# An antibody Fv against a Pseudomonas DUF1987 protein

Target, a DUF1987 domain-containing protein from an unclassified Pseudomonas: MENFYIEATATSPEVDFRFDQNLLAMKGESYPENAAAFYAPIVQQLREYLGSREDAQITANIALAYFNSSSTKMLFSIFDALDQAAQMGNRVEVNWYHDEEDETIFEFGEELKADFTAIIFNDHAIAS

Starting Fv: VH: EVQLVESGGGLVQPGGSLRLSCAASGFTLSDYAMHWVRQAPGQGLEWVAYINLGESITSYADSVKGRFTISADTSKNTAYLQMNSLRAEDTAVYYCARDLYSTHVPAGFDHMGYWGQGTLVTVSS VL: DIQMTQSPSSLSASVGDRVTITCRASQSIIKALAWYQQKPGKAPKLLIYSASKLQSGVPSRFSGSRSGTDFTLTISSLQPEDFATYYCQQDGLETFTYTFGQGTKVEIK

Computed backbone of the complex, before any changes:
């Protein structure tokens, strides 16, 4: 599969999926006008990549400074795909970055950790 | 207090049009996602349409795509359902409903926490 | 669209009985499922959201659970006010589509 890249905008994150390195990244803020249209190719590429891997070591770095309710739905779908890949025998490590003072993003990360138990979930509080 | 009041129901002939209104009070319409849900006489619930005005997202059940349009007017704090090319099977009580949580928070599942009392639409020749 | 298969379509029970209603999703919906109660001539009322969270003001005899794509509503000890029709409803996540189960009518035995 070819690597997959979307440049950040003011309302949507950078997406940098380096499939040849098993390295997945999302960074920025997420409140795109049409979350379904923005995330559809992302989720499709992610599911295809993860379905083609076994015994892989996969790292996902997620650094979203803000995200709205529609983006939250997409994050649940992304984490479900990562968790299913982990259940199929891959080692899937997810690094969750947030401002140390942002309780909302931290608490959402704790919900993801509780719901998706096959992945290795690492919380990273970043000093402002 | 959150309140939703539907209006605009009535008797209409097949092929006709009708616009339903959902007047909202106790909250700002653009902060929440809204639904229309219908129930034909003696039947179960059928989701019809969704609007998230703040995020510019709309979606429709396959049974109404191309015939129904959901919209909102923030100055009137009112959501609408424009129903065109009406058919007998569109006969139902139409409810509007609001999600439990604001669209501004990362709470990603839509749960219809507040409902109006419904307005009856009868499509009959 | 995701299909929700709700069972049974109706049941008869006595006050004090334990009642179980199930919904099966045709594909993964994670925990994106709600349960509603509806009495004749009334709007539906939200009971359970996110598969297992109890809505404010709902009695603790109601509970929800999930096992994969199978979801269960349980009434631990049926009360006279619990005779109603119950619906599950899924959130389609990235598709922003929603589907109700066909309903389960709970009747007096």
């Amino acid at each position: 599969m070819e690597n997959f890249y979307i440049e950040a905008t003011a309302t949507s994150p950078e997406v940098d999926f380096r499939f040849d390195q098993n390295l997945l990244a999302m960074k920025g803020e997420s409140y795109p006008e049409n979350a379904a249209a923005f995330y559809a190719p992302i989720v499709q590429q992610l599911r295809e990549y993860l379905g083609s891997r076994e015994d892989a070591q996969i790292t996902a770095n997620i650094a979203l400074a803000y995200f709205n309710s529609s983006s939250t739905k997409m994050l649940f779908s992304i984490f479900d795909a990562l968790d299913q890949a982990a259940q199929m025998g891959n080692r899937v490590e997810v690094n969750w970055y947030h401002d140390e003072e942002d309780e909302t993003i931290f608490e959402f990360g704790e919900e993801l950790k509780a719901d998706f138990t096959a992945i290795i979930f690492n919380d990273h509080a970043i000093a402002s | 207090e959150v309140q939703l009041v539907e209006s605009g129901g009535g008797l209409v002939q097949p092929g006709g049009s009708l616009r339903l209104s959902c007047a909202a009070s106790g909250f700002t319409l653009s902060d929440y996602a809204m639904h229309w849900v219908r129930q034909a006489p003696g039947q179960g619930l059928e989701w019809v349409a969704y609007i998230n005005l703040g995020e510019s997202i709309t979606s429709y059940a396959d049974s109404v795509k191309g015939r129904f349009t959901i919209s909102a007017d923030t100055s009137k704090n009112t959501a609408y359902l424009q129903m065109n090319s009406l058919r007998a099977e569109d006969t139902a009580v139409y409810y509007c409903a609001r999600d439990l949580y604001s669209t501004h928070v990362p709470a990603g599942f839509d749960h219809m926490g507040y409902w109006g009392q419904g307005t009856l639409v009868t499509v009959s020749s | 669209d995701i299909q929700m298969t709700q069972s049974p379509s109706s049941l008869s029970a006595s006050v004090g009985d334990r009642v179980t209603i199930t919904c099966r999703a045709s594909q993964s919906i994670i925990k994106a499922l709600a349960w509603y109660q509806q009495k004749p001539g009334k709007a539906p009322k939200l009971l359970i959201y996110s598969a297992s969270k109890l809505q404010s003001g709902v009695p603790s005899r109601f509970s929800g659970s999930r096992s994969g794509t199978d979801f269960t509503l349980t009434i631990s000890s049926l009360q006279p006010e619990d005779f109603a029709t119950y619906y599950c409803q899924q959130d389609g996540l990235e598709t922003f589509t929603y589907t109700f189960g066909q309903g389960t009518k709970v009747e007096i035995k």

All structures and binding effects here are computed, and none is measured at the bench. Binder residues are marked HC (heavy chain) or LC (light chain), and unmarked residues belong to the target. Numbering runs sequentially along each chain rather than by an antibody scheme.

The site is mostly helical. In the starting complex, target Lys73 meets HC Asp110, LC Asp91, LC Phe96 and LC Tyr98. The HC loops hydrogen-bond to the stretch from Asn68 to Ser70. CDR-L1 lies over Phe76, Phe116 and the acidic Asp80, Glu111 and Asp115, while CDR-L3 reaches Arg47. Each variant is built on the working design, the best one so far.

## Around Phe76 and Asp80

In the LC I30M variant, the predicted interaction with the target is weakened. Methionine lies against Phe76, Asp80 and Phe116 just as isoleucine does, so the contacts do not explain the loss. A longer, more flexible side chain may cost more to hold in place. LC Ile30 stays.

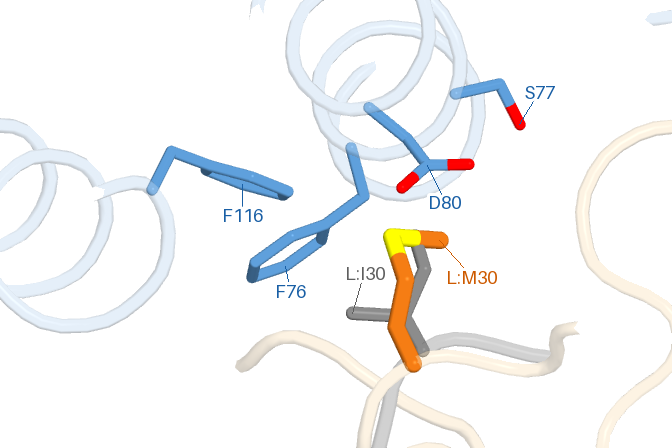
LC I30M beside target Phe76, Asp80 and Phe116, with the old side chain gray, the new one orange and target residues blue. In every panel, a dashed line is a polar contact in that particular model; the description keeps to bonds found in a majority of the models.

Here HC F109L is examined. Modelled binding is essentially unaffected by it. Both side chains rest on Phe76 from CDR-H3, which suggests that this hydrophobic contact does not require an aromatic ring. The working design keeps HC Phe109.

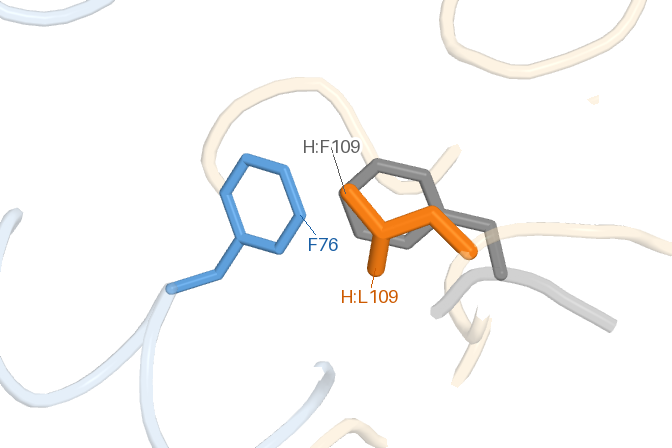
HC F109L beside target Phe76.

After LC S28R and LC T97I together, the binder is predicted to bind tighter. In CDR-L1, the serine's hydrogen bond to Asp80 becomes a salt bridge, and the longer arginine also reaches Gln84, hydrogen-bonding to it and lying against it. LC position 97, in CDR-L3, has no lasting target contact before or after. The contacts point to the arginine, though this variant cannot separate the replacements. Both enter the working design.

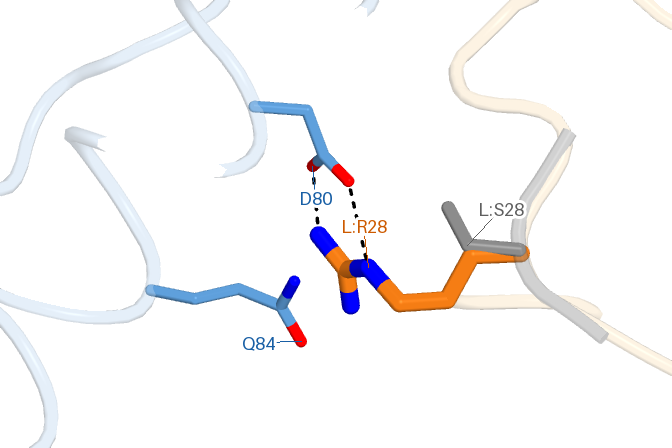
LC S28R with target Asp80 and Gln84.

Let's talk about HC H104Y paired with HC F109Y. The pair badly hurts predicted binding. The backbone hydrogen bond between HC His104 and Tyr66 disappears, while HC Tyr109 still meets Phe76. Elsewhere, HC Val105 loses its backbone bond to Ser69, and LC Lys31 stops packing against Phe76 and Glu111. CDR-H3 may be shifting, but neither tyrosine can be blamed alone. Both are dropped.

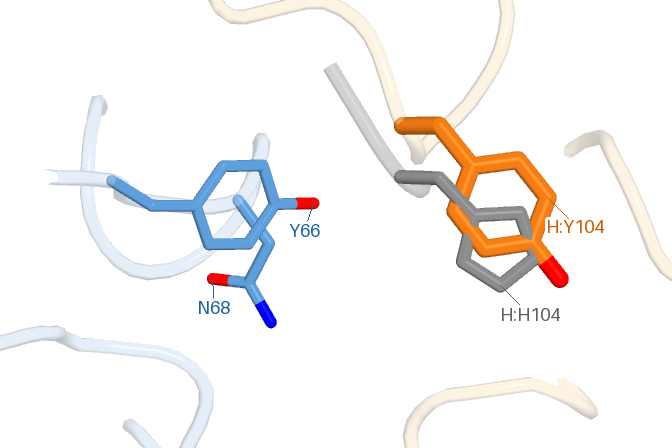
HC H104Y with target Tyr66 and Asn68.

## The acidic patch facing the light chain

For LC K53Y, the model expects binding to fall. LC Lys53, in CDR-L2, forms a salt bridge with Glu111 in the working design. The neutral tyrosine finds no stable partner, so the lost charge pairing is the likely cause. The lysine stays.

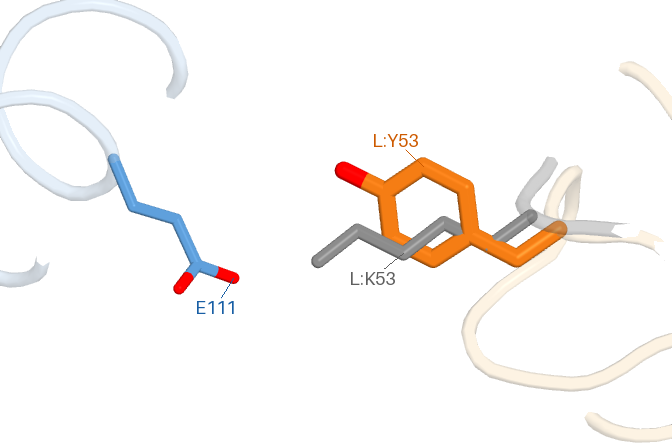
LC K53Y with target Glu111.

With LC R28S, computed binding comes out weaker than for the working design. Serine offers only a hydrogen bond to Asp80, giving up the salt bridge and the reach to Gln84. Because LC Ile97 is still present, this reversal isolates a contribution from LC Arg28, which is retained.

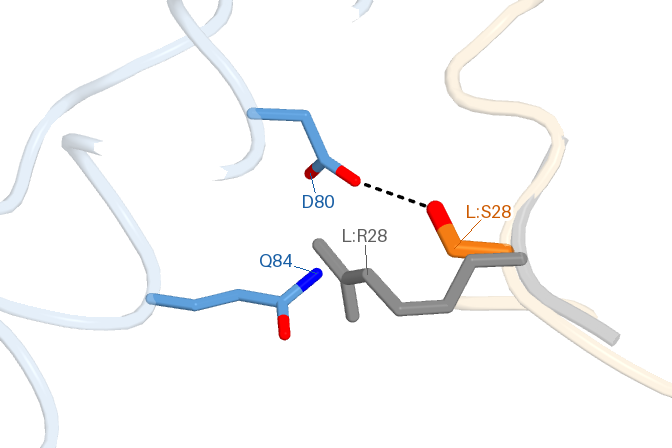
LC R28S with target Asp80 and Gln84.

In the LC K31N variant, the modelled interaction is weakened. LC Lys31, in CDR-L1, lays its long side chain against Phe76, Glu111 and Asp115 and pairs its charge with the acids. The shorter, neutral asparagine manages only a hydrogen bond to Asp115, so length and charge probably both matter. Farther off, HC Glu55 gains packing against Asn68, and HC Ser56 loses its hydrogen bond to Glu33. The replacement is set aside.

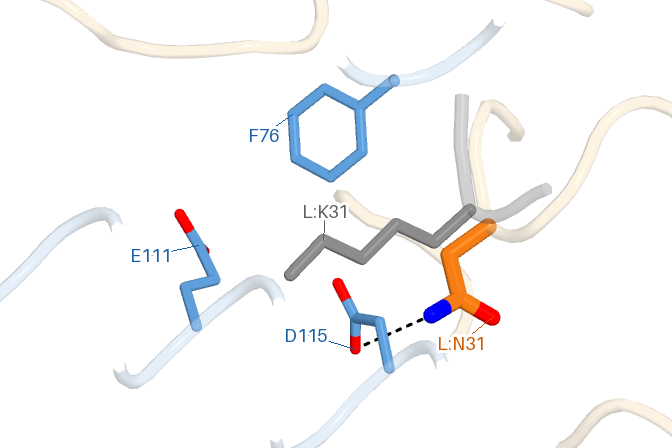
LC K31N with target Phe76, Glu111 and Asp115.

## From Ser69 along the helix to Phe76

Here HC N52R is examined. Predicted binding is enhanced by it. The asparagine in CDR-H2 makes no persistent contact, whereas arginine hydrogen-bonds to Ser69 and leans on Ser70. Its length appears to carry a hydrogen-bond donor across a gap that asparagine cannot span. HC Arg52 joins the working design.

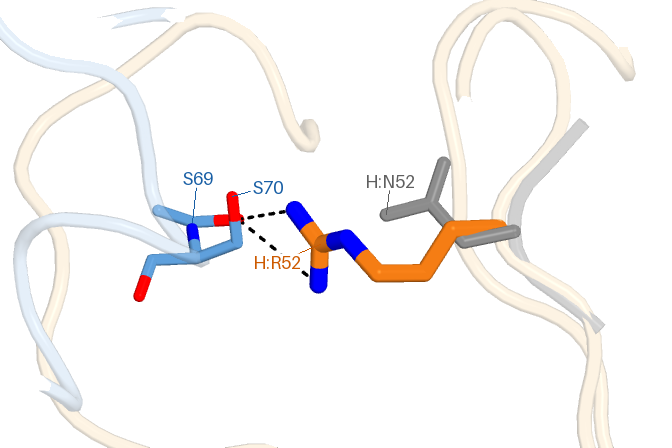
HC N52R with target Ser69 and Ser70.

After HC F109I and LC I30F, the binder is expected to bind more loosely. HC Ile109 keeps the Phe76 contact. LC Phe30 still meets Phe76 and Phe116 but trades Asp80 for Asp115. LC Leu93 gains packing against Lys73, while LC Lys31 loses its packing against Glu111. The new ring may crowd the neighboring LC Lys31, although the HC replacement could also be responsible. Neither is kept.

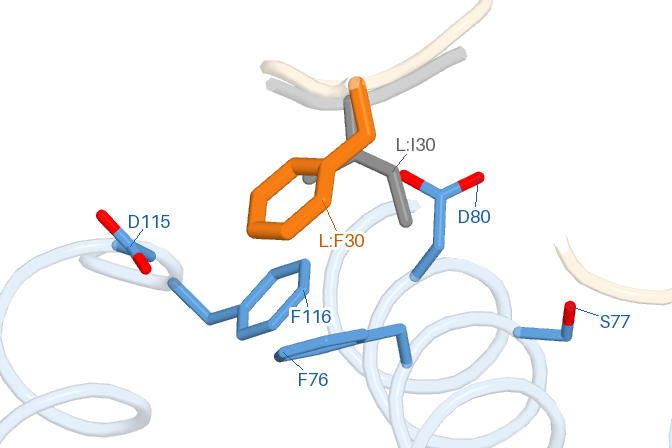
LC I30F with target Phe76, Asp80, Asp115 and Phe116.

Let's turn to HC V105K. It leaves predicted binding about the same. This CDR-H3 residue bonds to Ser69 from backbone to backbone, and lysine preserves that bond. A contact made by the main chain plausibly leaves the side chain free to vary. The working design keeps valine.

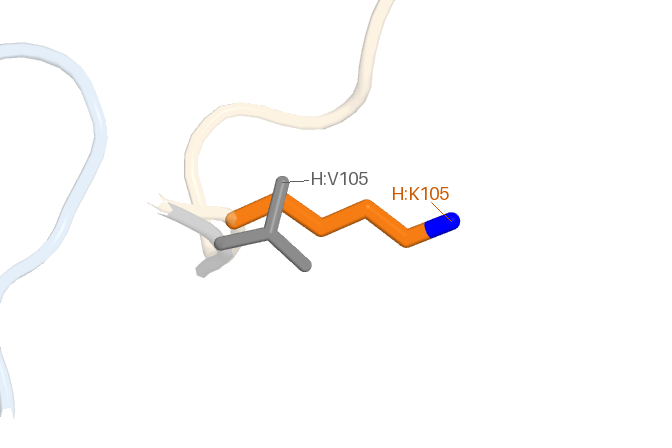
HC V105K, with no target residue near enough to be drawn.

For HC R52D, the model expects binding to fall sharply. Aspartate keeps none of the arginine's contacts with Ser69 and Ser70. The loss spreads to the packing of HC Ser56 against Glu33 and of HC Ile57 against Asn34, and to a backbone hydrogen bond between HC Thr103 and Ser69. Aspartate is probably too short, and its charge may unsettle a loop that already carries HC Glu55 and faces Glu33. HC Arg52 stays.

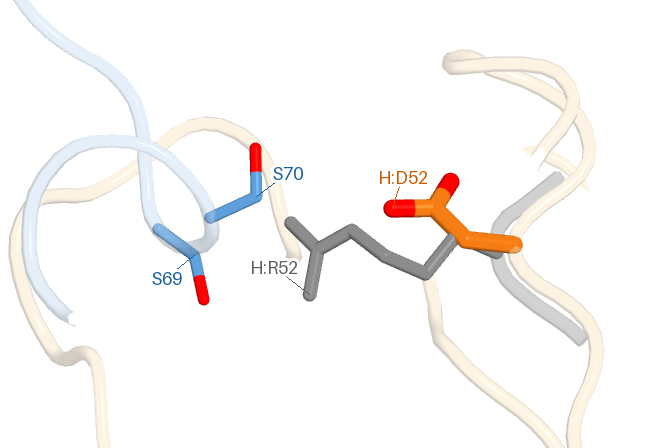
HC R52D with target Ser69 and Ser70.

With HC G108K, computed binding comes out far weaker than for the working design. The CDR-H3 glycine only grazes Thr72, Lys73 and Phe76, and lysine merely brushes Ser69 and Thr72. HC Ala107 gains contact with target Phe108, but packing is lost between HC Ser56 and Glu33 and between LC Lys31 and Glu111. Glycine may permit a close approach or a backbone turn that a long side chain disrupts, and it is retained.

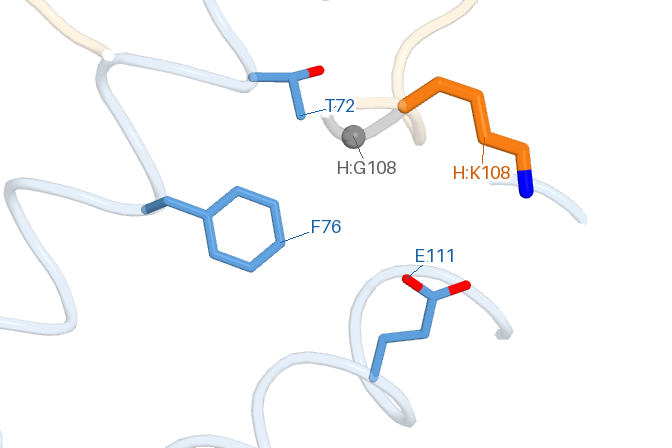
HC G108K with target Thr72, Phe76 and Glu111.

In the variant combining HC D110Y and LC I30L, the predicted interaction is greatly weakened. Beforehand, HC Asp110 in CDR-H3 forms a salt bridge with Lys73, and LC Ile30 sits against Phe76, Asp80 and Phe116. Afterward, the binder cannot be placed reliably, so its new contacts are unknown. Removing a charge partner of Lys73 is a plausible cause, but the leucine's share is unresolved. Both replacements are dropped.

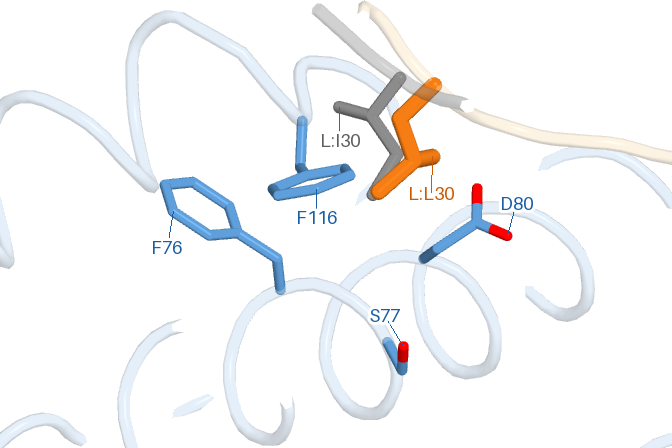
LC I30L with target Phe76, Asp80 and Phe116.

## The surface under CDR-L1 and CDR-L3

Here LC I30V is examined. Modelled binding is enhanced by it. Valine keeps Asp80 and Phe116 but lets go of Phe76, and LC Asp91 gains packing against Lys73. Valine shares isoleucine's beta branch and is one carbon smaller, so it may let the LC loops settle more closely. That reading also fits the poorer variants containing methionine, phenylalanine or leucine here. LC Val30 is carried forward.

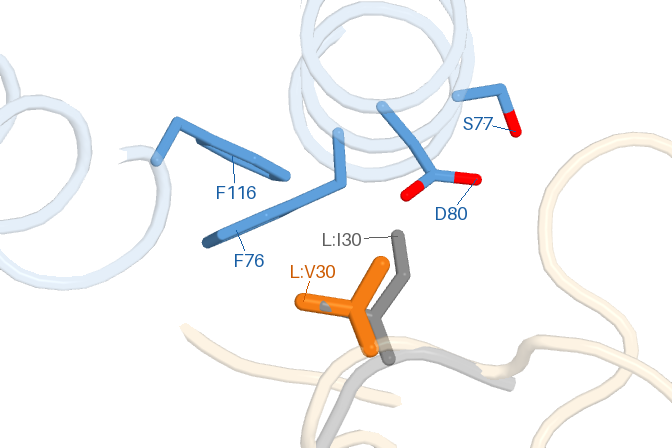
LC I30V with target Phe76, Asp80 and Phe116.

After LC K31A, the binder is predicted to bind much more loosely. Alanine loses all the lysine's contacts with Phe76, Glu111 and Asp115, lacking even the hydrogen bond that asparagine makes. HC Glu55 also loses its bond to Asn68, and HC Asp110 and LC Asp91 no longer pack against Lys73. LC Lys31 seems to help seat the whole Fv, and it stays.

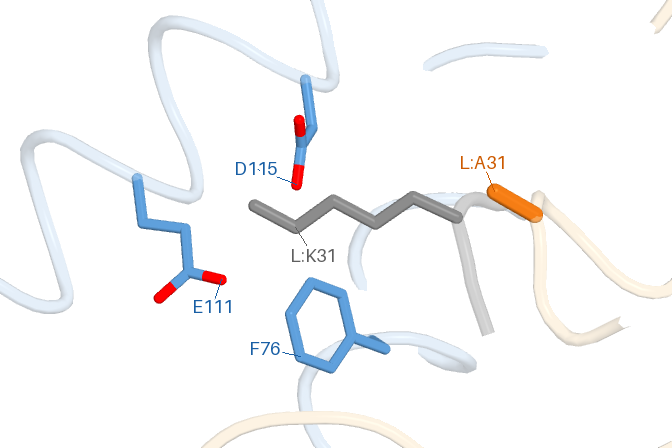
LC K31A with target Phe76, Glu111 and Asp115.

Let's look at LC G92D. It helps predicted binding. Neither residue holds a steady target contact from this CDR-L3 position, so direct contacts do not explain the gain. Next door, however, LC Leu93 now packs against Lys73 and LC Glu94 against Ser77. Replacing a flexible glycine may favor a loop shape that presents these neighbors better. LC Asp92 enters the working design.

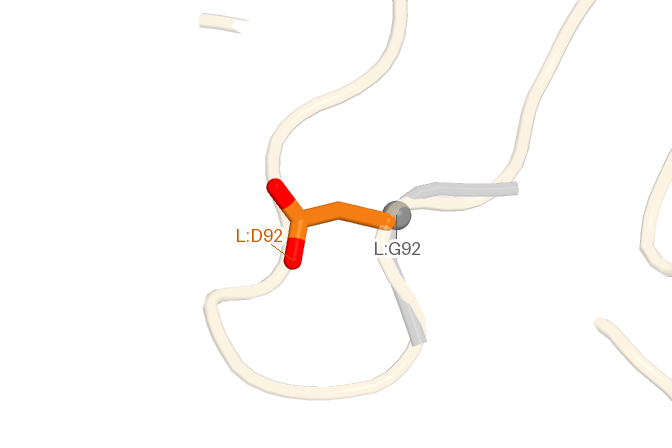
LC G92D, with no target residue near enough to be drawn.

For LC E94Y, the model expects binding to fall steeply. Tyrosine keeps the glutamate's contacts with Met74 and Ser77 and adds Val43, but it forfeits the salt bridge to Arg47. LC Leu93 also leaves Lys73, while a bridge from LC Lys53 to Glu111 reappears. The added hydrophobic contact apparently cannot make up for the lost pairing with Arg47. LC Glu94 stays.

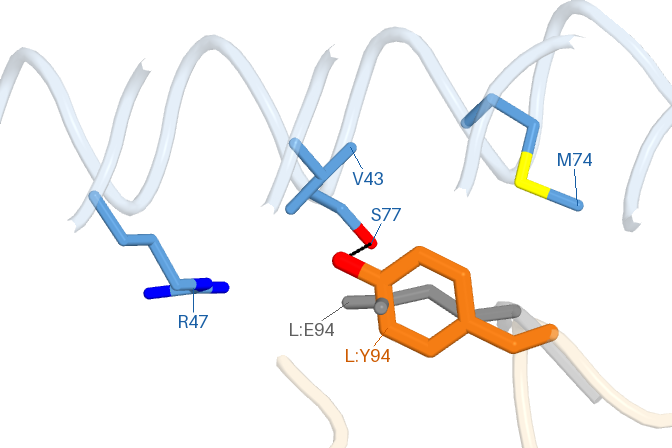
LC E94Y with target Val43, Arg47, Met74 and Ser77.

## The whole interface

The best design carries HC N52R with LC S28R, I30V, G92D and T97I. It is predicted to bind far better than the starting Fv, and its interface is modelled with confidence.

Final Fv: VH: EVQLVESGGGLVQPGGSLRLSCAASGFTLSDYAMHWVRQAPGQGLEWVAYIRLGESITSYADSVKGRFTISADTSKNTAYLQMNSLRAEDTAVYYCARDLYSTHVPAGFDHMGYWGQGTLVTVSS VL: DIQMTQSPSSLSASVGDRVTITCRASQRIVKALAWYQQKPGKAPKLLIYSASKLQSGVPSRFSGSRSGTDFTLTISSLQPEDFATYYCQQDDLETFIYTFGQGTKVEIK

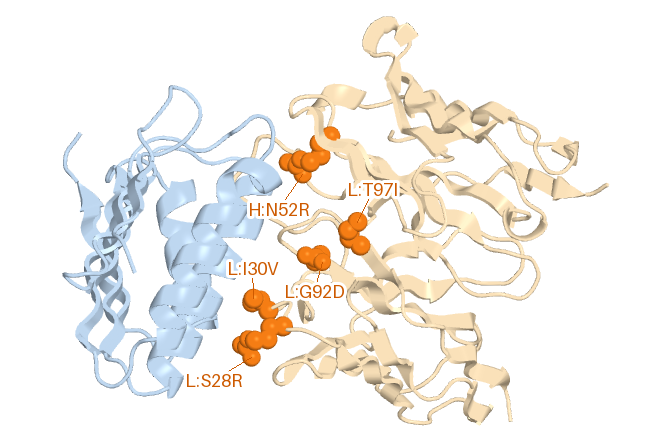
The final complex, with the target pale blue, the binder pale orange and side chains that differ from the start as orange spheres.

The predictions favor long, charged side chains matched to the target's charges: LC Arg28 for Asp80, LC Lys31 for Glu111 and Asp115, and LC Glu94 for Arg47. Lysine is also preferred to tyrosine at LC position 53, although its bridge to Glu111 comes and goes. Target Lys73 remains surrounded by the acidic HC Asp110 and LC Asp91 and the aromatic LC Phe96 and LC Tyr98, none of which is tested alone.

Near Ser69, the predictions favor a long hydrogen-bond donor at HC position 52 and intact backbone bonds from CDR-H3, with glycine kept at HC position 108. LC position 30 does best with a small, beta-branched hydrophobic residue, and aspartate at LC position 92 seems to help indirectly. Lysine at HC position 105 and leucine at HC position 109 are tolerated without gain.

The changes to avoid, by these predictions, are neutral residues in place of the salt-bridging ones, a longer or bulkier side chain at LC position 30, a short acid at HC position 52, lysine at HC position 108, and tyrosines together at HC positions 104 and 109.